Client: My target is a tetratricopeptide repeat-containing protein from Desulfovibrionaceae: MCKLGKAWELNREGMQACNNGDFRKAEDNLKAAIGMSQCKSKKIHRATLHNNLAVVLQMSGKVDEAVHAYDLAIGFLNPDHKGQAALIERFESKRDALKQKLAA

The starting binder is a nanobody: QVQLQESGGGLVQAGGSLRLSCAASGSTGGIYQMDWDRQAPGKQRELVATIFWDGFAFYADSVKGRFTISRDNAKNTVYLQMNSLKPEDTAVYYCNALVLRNRYNAEDYWGQGTQVTVSS

In silico complex, binder last:
């Protein structure tokens, strides 16, 4: 089992900071969580971290960066796996809504 | 396909410096982030440093303050400046690139590795 504890701690702190409106701390913590994760083979874990970074970027108004992060989160998932396909649909819905606002 | 070529490794005495380079070639559009990992004999591969597309960098605790990751986007090249080297930094250093090959396909590519040996 790869060690995910520090990465999840940073993720939790980052999302808490996002909820408190501290978007710089949130973004830095999410990027640190992504960088420190040594579980590159854990595709769903990576997708989760990139989705959370996308949410933080969206909340801070960085729409272009948020779209890229959603695309990356989706890219880790397997569309042929039914459980993961549901996650893809959810992430695509968020990304597509942002793309529509960006084009407007 | 992305090919990664590391260079700059070698033998150096403790306290010395080395600069590693990793040049990406091939289908390099969509590189999202690049990492340096290392693996010492008998140990697991571990992250050394990561750089994101916007320049944000993250470092392992063991190298923070001594190593600096940077990139040249025009050359699709990432660098690792390693200062104040210690014998425990001895390892094969690997470059990794995370690439979004298309909107729904994220893949890691790895280099062949470059040996860094730090003697006391």
């Amino acid at each position: 089992m790869c060690k995910l504890g520090k990465a999840w701690e940073l993720n939790r702190e980052g999302m808490q900071a996002c909820n408190n409106g501290d978007f710089r701390k949130a973004e830095d913590n999410l990027k640190a969580a992504i960088g420190m994760s040594q579980c590159k083979s854990k595709k769903i874990h990576r997708a989760t971290l990139h989705n959370n970074l996308a949410v933080v970027l969206q909340m801070s108004g960085k729409v272009d960066e948020a779209v890229h992060a959603y695309d990356l989160a989706i890219g880790f998932l397997n569309p042929d796996h039914k459980g993961q396909a549901a996650l893809i649909e959810r992430f695509e819905s968020k990304r597509d809504a942002l793309k529509q606002k960006l084009a407007a | 396909q992305v090919q990664l070529q590391e260079s700059g490794g070698g033998l150096v005495q403790a306290g010395g410096s080395l600069r590693l380079s990793c040049a990406a070639s091939g289908s390099t559009g969509g590189i999202y982030q690049m990492d340096w990992d290392r693996q010492a004999p008998g140990k697991q591969r571990e992250l050394v440093a990561t750089i994101f597309w916007d320049g944000f960098a993250f470092y392992a605790d063991s190298v923070k303050g001594r190593f600096t990751i940077s990139r040249d986007n025009a050359k699709n090249t990432v660098y690792l400046q390693m200062n104040s080297l210690k014998p425990e930094d001895t390892a094969v250093y690997y470059c990794n690139a995370l690439v979004l090959r298309n909107r729904y396909n994220a893949e890691d590519y790895w280099g062949q590795g470059t040996q860094v040996t730090v003697s006391s």

How does it sit?

Consultant: The structures are computed and every effect comes from a model's rating of the interface, so nothing here is measured. Numbering runs sequentially along each chain, without an antibody scheme.

The nanobody's CDR2 lays Phe52, Phe56 and Phe58 along the target helix spanning Asp28 to Met36. CDR3 covers another helical stretch, Asp71 to Phe76, with Leu98, Leu100, Tyr104 and Ala106. Binder Asp35 and Asp108 form salt bridges with target Lys40 and Arg46, respectively. This design is our first template, meaning the best so far, on which each candidate is built.

Client: What about valine in place of the binder's Leu98, with glutamate in place of Asp108?

Consultant: The pair is predicted to be severely damaging. Leu98 rests against target Leu72 and Phe76, while Asp108 lies against Lys40 and pairs with Arg46. The candidate has no reliable pose, and either swap could be responsible.

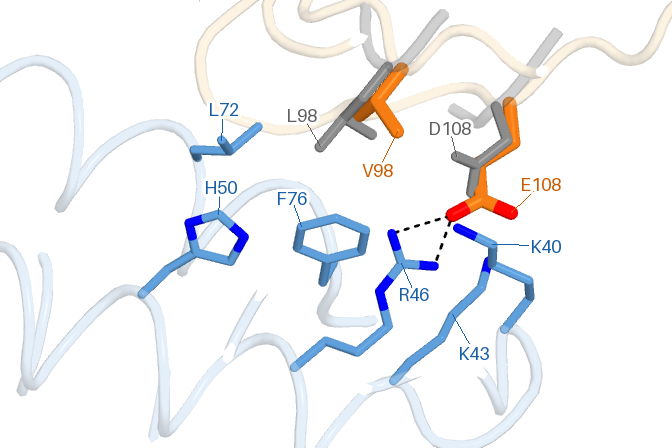
Valine in place of Leu98 and glutamate in place of Asp108, with old side chains gray, new ones orange, and target residues including Lys40, Arg46, Leu72 and Phe76 blue. These views use one predicted model apiece and draw its polar contacts as dashes; the description keeps to bonds found in a majority of the models.

Client: And histidine in place of Tyr104, with phenylalanine in place of Asp108?

Consultant: That underperforms badly in silico, with no dependable placement. Tyr104 touches target Ile74 and hydrogen-bonds to Glu92. Histidine may fall short of them, and phenylalanine cannot keep the Arg46 salt bridge, but the effects are inseparable here.

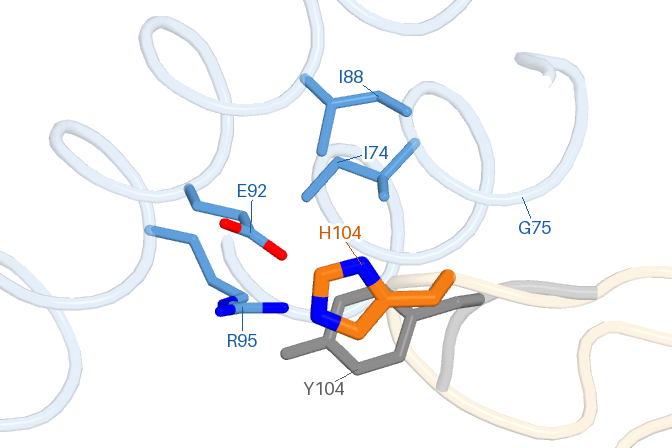
Histidine in place of Tyr104, overlaid on the template's pose near target Ile74 and Glu92.

Client: Methionine in place of Tyr32, with tryptophan in place of Asp108?

Consultant: Heavy damage is predicted, and the pose is uncertain. CDR1 gives up the ring that meets target His50 and Leu72, while a bulky neutral group replaces the acid beside Lys40 and Arg46. Both could contribute.

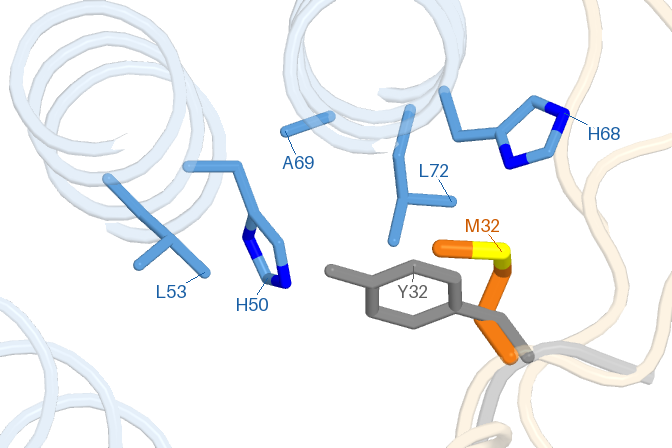
Methionine in place of Tyr32, overlaid on the template's pose near target His50, His68 and Leu72.

Client: What does valine in place of Phe58 do?

Consultant: This candidate greatly underperforms in silico. Phe58 covers target Ala32, Gly35 and Met36. A smaller side chain may cover them poorly in the present CDR2 setting, though there is no trustworthy pose to confirm that.

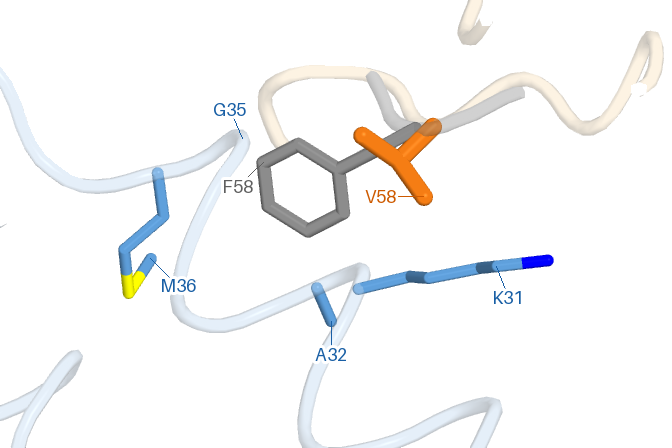
Valine in place of Phe58, overlaid on the template's pose near target Ala32, Gly35 and Met36.

Client: And tryptophan in place of Phe58?

Consultant: It too is predicted to be very damaging, with no settled pose. The larger ring may not fit against the helix at target Gly35, so being aromatic seems insufficient.

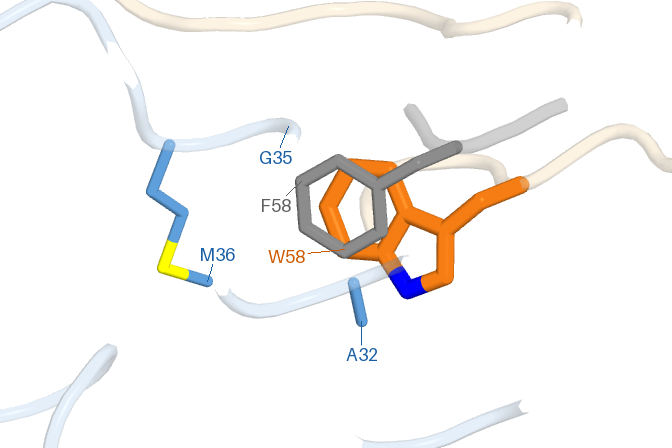
Tryptophan in place of Phe58, with target Ala32, Gly35 and Met36.

Client: How about tyrosine in place of Trp53?

Consultant: It underperforms in silico, though less drastically. Trp53, in CDR2, only grazes target Glu65, and the candidate cannot be placed reliably. The contacts don't explain the loss.

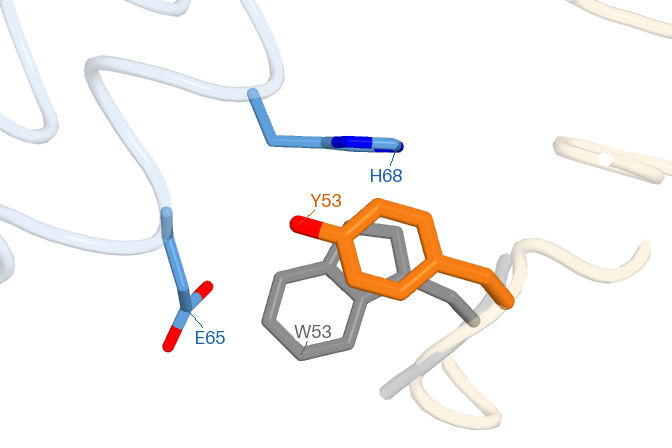
Tyrosine in place of Trp53, with target Glu65 and His68.

Client: Isoleucine in place of Leu100?

Consultant: That swap is predicted to be highly damaging. Leu100 lies against target Asp71 and Leu72. Isoleucine is the same size but branches nearer the backbone, which may spoil the fit or the loop's shape; no convincing pose emerges.

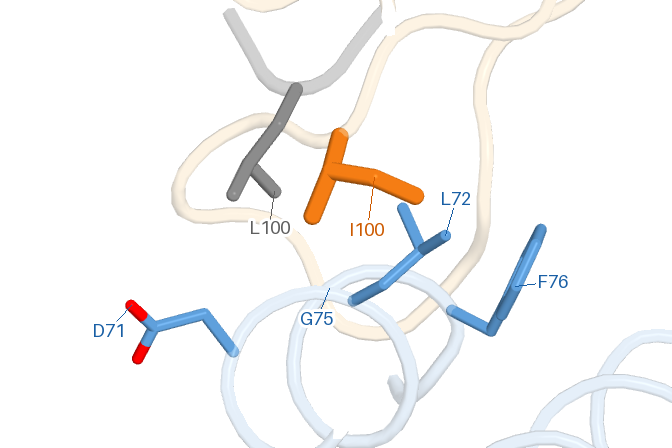
Isoleucine in place of Leu100, overlaid on the template's pose near target Asp71 and Leu72.

Client: What about serine in place of Trp53, with valine in place of Phe58?

Consultant: This candidate outperforms the starting design in silico and becomes the template. Ser53 has no stable target contact, and Val58 covers the same three residues as phenylalanine. Elsewhere, binder Leu47 gains target Met36, Thr50 hydrogen-bonds to the target's Gly35 backbone, and Asp61 pairs with target Lys6, while Leu98 loses touch with target Leu72.

Valine alone is predicted to be damaging, so the serine changes how it is received. Perhaps trimming both side chains lets CDR2 settle differently. No candidate shows what serine does alone.

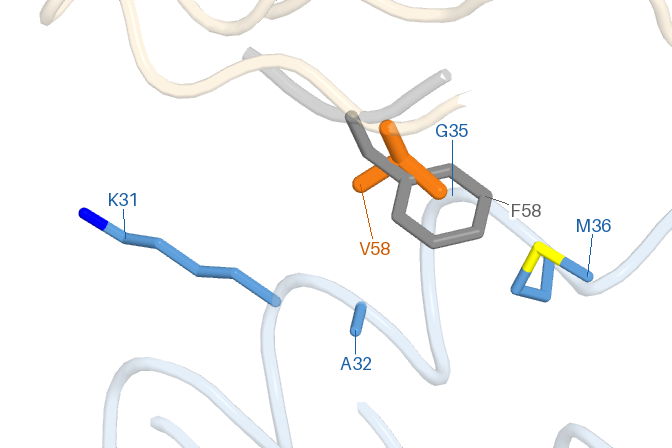
Valine in place of Phe58, with target Lys31, Ala32, Gly35 and Met36.

Client: On that template, arginine in place of Tyr104?

Consultant: The swap is predicted to be advantageous and is carried forward. Here the tyrosine touches target Ile74, Pro79 and Ile88 and hydrogen-bonds to Glu92. Arginine trades all that for a salt bridge with Glu92, suggesting that a long, positive side chain suits this spot better than the ring.

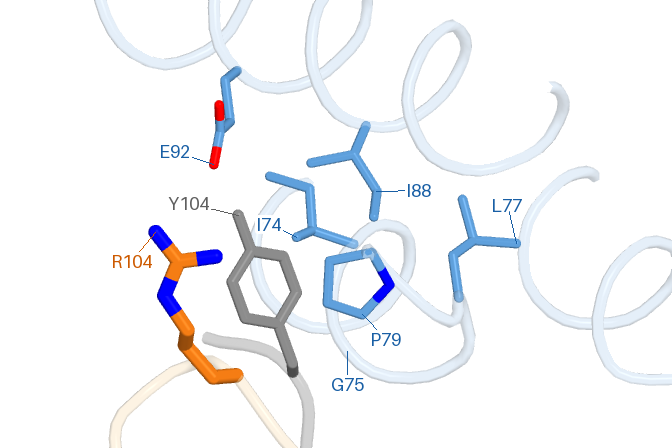
Arginine in place of Tyr104, with target Ile74, Pro79, Ile88 and Glu92.

Client: Leucine in place of Gln33?

Consultant: It outperforms in silico, so Leu33 joins the template. Both side chains at this CDR1 position merely brush target Ile34. Leucine may suit that nonpolar neighbour, but the contacts offer no clear explanation.

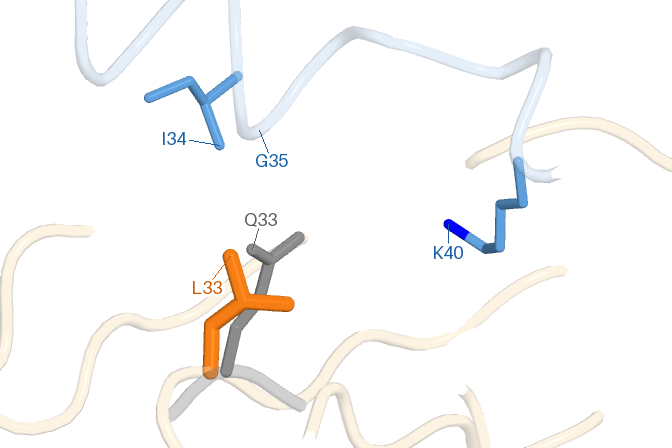
Leucine in place of Gln33, with target Ile34, Gly35 and Lys40.

Client: What about glutamate in place of Asp108, by itself?

Consultant: It underperforms in silico by a wide margin. Glutamate keeps the contact with target Lys40 and the bridge to Arg46, yet binder Asp35 and Asn96 both lose their hold on Lys40. One extra methylene apparently upsets the arrangement around that lysine, even with the charge conserved.

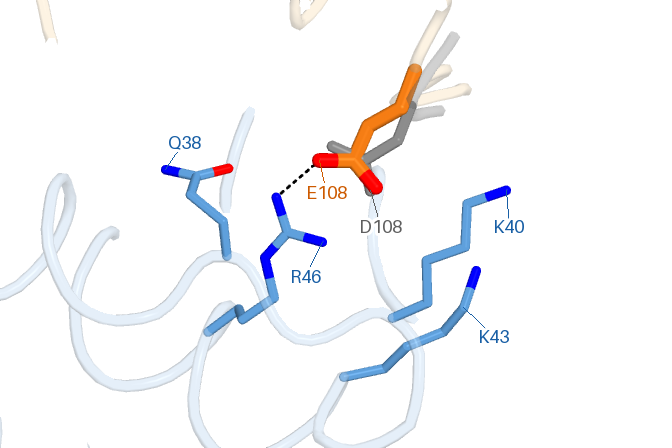
Glutamate in place of Asp108, with target Gln38, Lys40, Lys43 and Arg46.

Client: Phenylalanine in place of Tyr32, with leucine in place of Phe52?

Consultant: Together they are predicted to be severely damaging. In the template, Tyr32 meets target His50, His68 and Leu72, and Phe52 meets Lys31 and Ile34. One swap removes a hydroxyl and the other a flat ring. The pose is unresolved, and I can't say which matters.

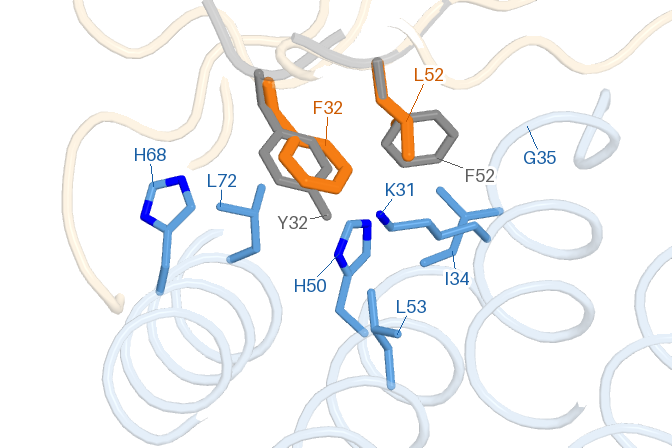
Phenylalanine in place of Tyr32 and leucine in place of Phe52, overlaid on the template's pose near target Lys31, Ile34, His50 and Leu72.

Client: Tryptophan in place of Ala106?

Consultant: The candidate underperforms sharply in silico and has no credible pose. Ala106 sits against target Gly75 and Phe76, with a backbone-to-backbone hydrogen bond to Gly75. So close an approach probably leaves no room for tryptophan.

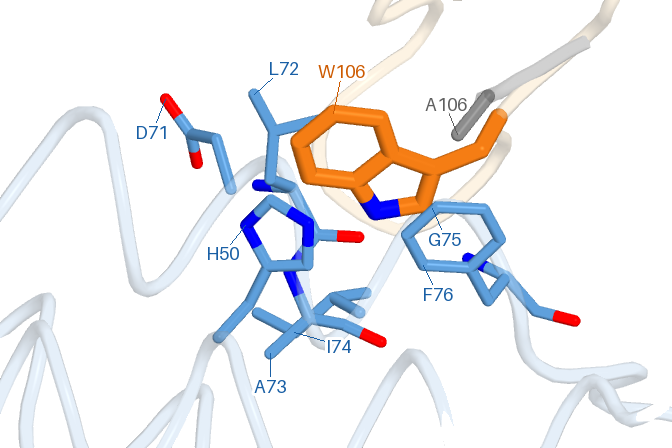
Tryptophan in place of Ala106, overlaid on the template's pose near target Gly75 and Phe76.

Client: How does glutamine in place of Leu98 fare?

Consultant: It is predicted to be very damaging. Leucine lies against target Leu72 and Phe76 in this template, whereas glutamine hydrogen-bonds to Arg46. That polar bond seems a poor exchange for nonpolar packing.

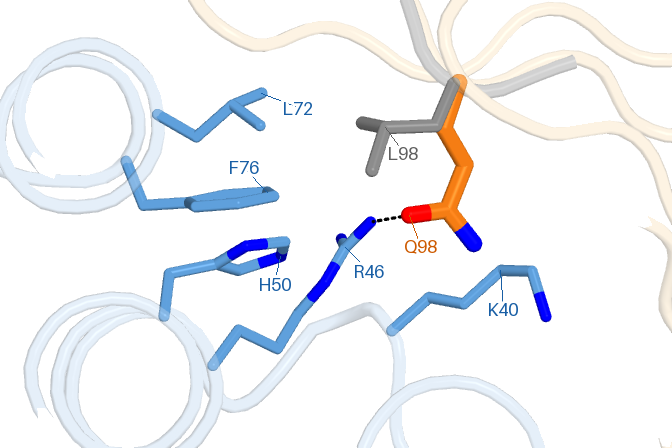
Glutamine in place of Leu98, with target Arg46, Leu72 and Phe76.

Client: Leucine in place of Asn105?

Consultant: That is predicted to be tolerated, with no real gain, so the template keeps asparagine. Either residue only skims target Gly75. Binder Asp37 gains a salt bridge to target Lys40 while Asp61 loses its bridge to Lys6, changes that may offset each other.

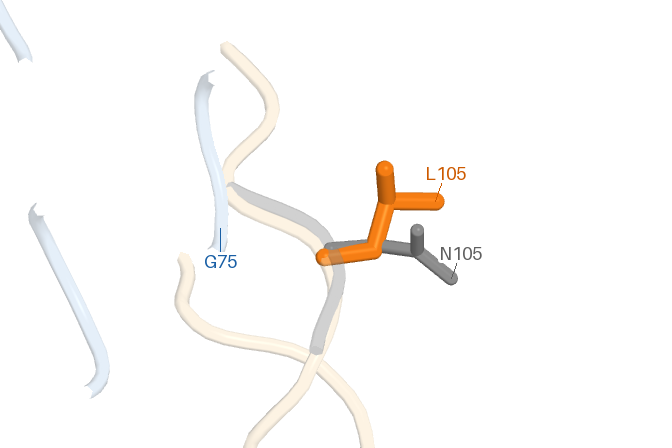
Leucine in place of Asn105, with target Gly75.

Client: And arginine in place of Leu98?

Consultant: In silico it underperforms heavily. The packing against target Leu72 and Phe76 disappears, the pose shifts, and arginine just reaches His81 and Gln84. Binder Tyr32, Asp35 and Gln44 lose interactions with target His68, Lys40 and Met1, respectively. A positive charge is probably unwelcome on a nonpolar patch near target Arg46.

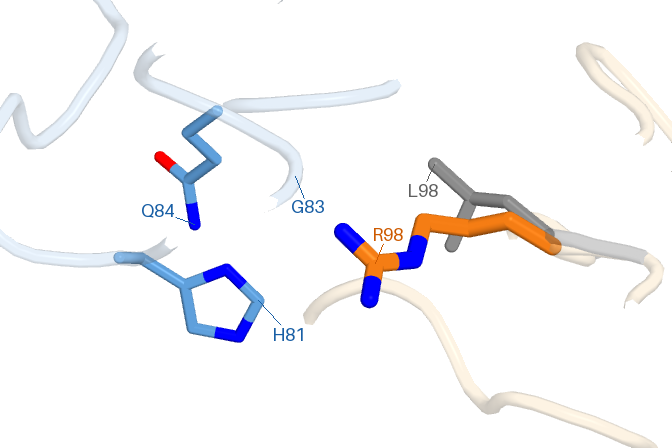
Arginine in place of Leu98, with the template overlaid on the new pose near target His81, Gly83 and Gln84.

Client: Histidine in place of Tyr32?

Consultant: The swap is predicted to be tolerated, about level with the template, which stays unchanged. Histidine keeps target Leu72 and hydrogen-bonds to His68, but gives up His50, and binder Leu98 loses Leu72. The new bond may make up for the reduced packing.

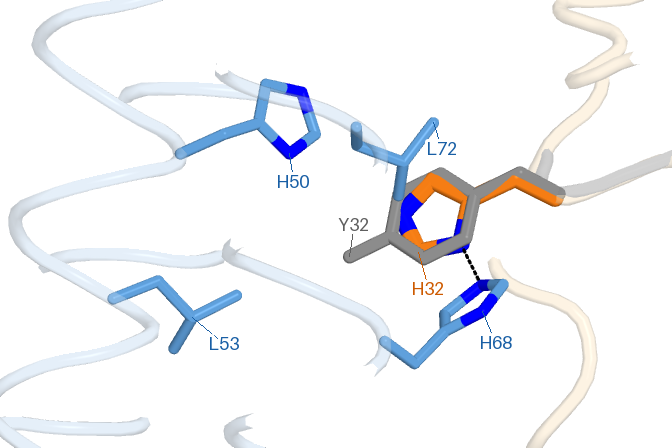
Histidine in place of Tyr32, with target His50, His68 and Leu72.

Client: Threonine in place of Asp108?

Consultant: It is predicted to be strongly damaging. Threonine loses target Lys40 and scarcely reaches Arg46. Binder Phe52 gains target Gly35 and Leu98 loses Leu72, but the missing salt bridge is the likelier cause. Taken with glutamate, this suggests that both charge and length matter.

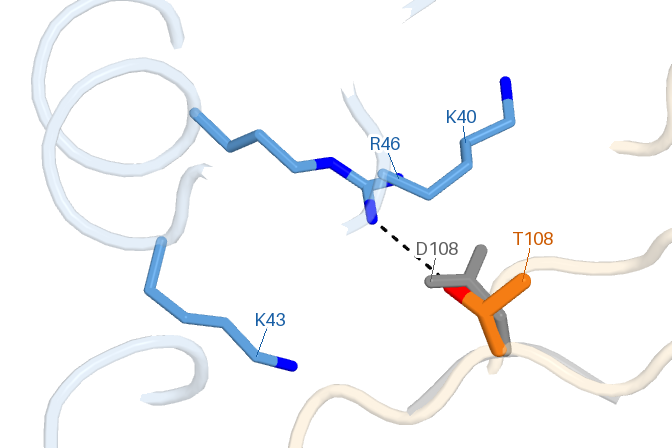
Threonine in place of Asp108, with target Lys40, Lys43 and Arg46.

Client: Which design comes out best overall?

Consultant: The one with leucine in place of Gln33, serine in place of Trp53, valine in place of Phe58 and arginine in place of Tyr104. It far outperforms the start in silico, and its interface is predicted with confidence. Its sequence is: QVQLQESGGGLVQAGGSLRLSCAASGSTGGIYLMDWDRQAPGKQRELVATIFSDGFAVYADSVKGRFTISRDNAKNTVYLQMNSLKPEDTAVYYCNALVLRNRRNAEDYWGQGTQVTVSS

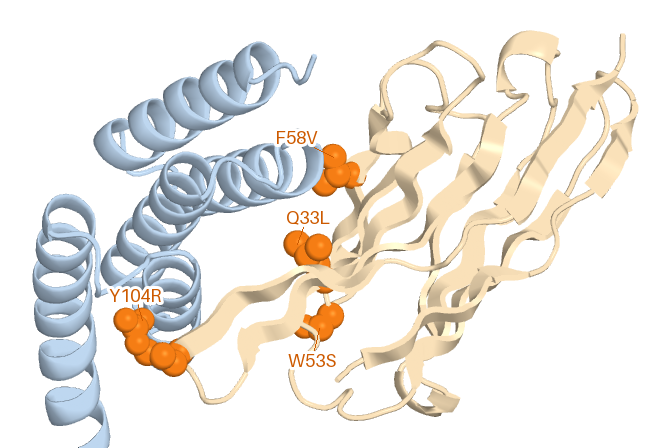
The whole final complex, with the target pale blue, the binder pale orange and the side chains that differ from the start as orange spheres.

Client: So what does this target want from a binder?

Consultant: The predictions favor short acids facing its basic patch: binder Asp108 at target Arg46 and Asp35 at Lys40, with Asn96 and Trp110 also against that lysine. Along target Asp71 to Phe76, they favor leucines at binder positions 98 and 100 and a small residue at 106. Position 32 accepts tyrosine or histidine, both rings with a polar group.

On the other helix, the modelled interface rests on binder Phe52 and Phe56, with Asp54 pairing with target Lys31, and Val58 is favored in company with Ser53. Leu33 and Arg104 are favored too, although neither has a firm contact in the final model, so the bridge to target Glu92 is a tentative explanation.

The predictions argue against lengthening or neutralizing Asp108, polar or charged residues at 98, isoleucine at 100, tyrosine at 53, tryptophan at 58 or 106, and shrinking Phe58 while Trp53 remains.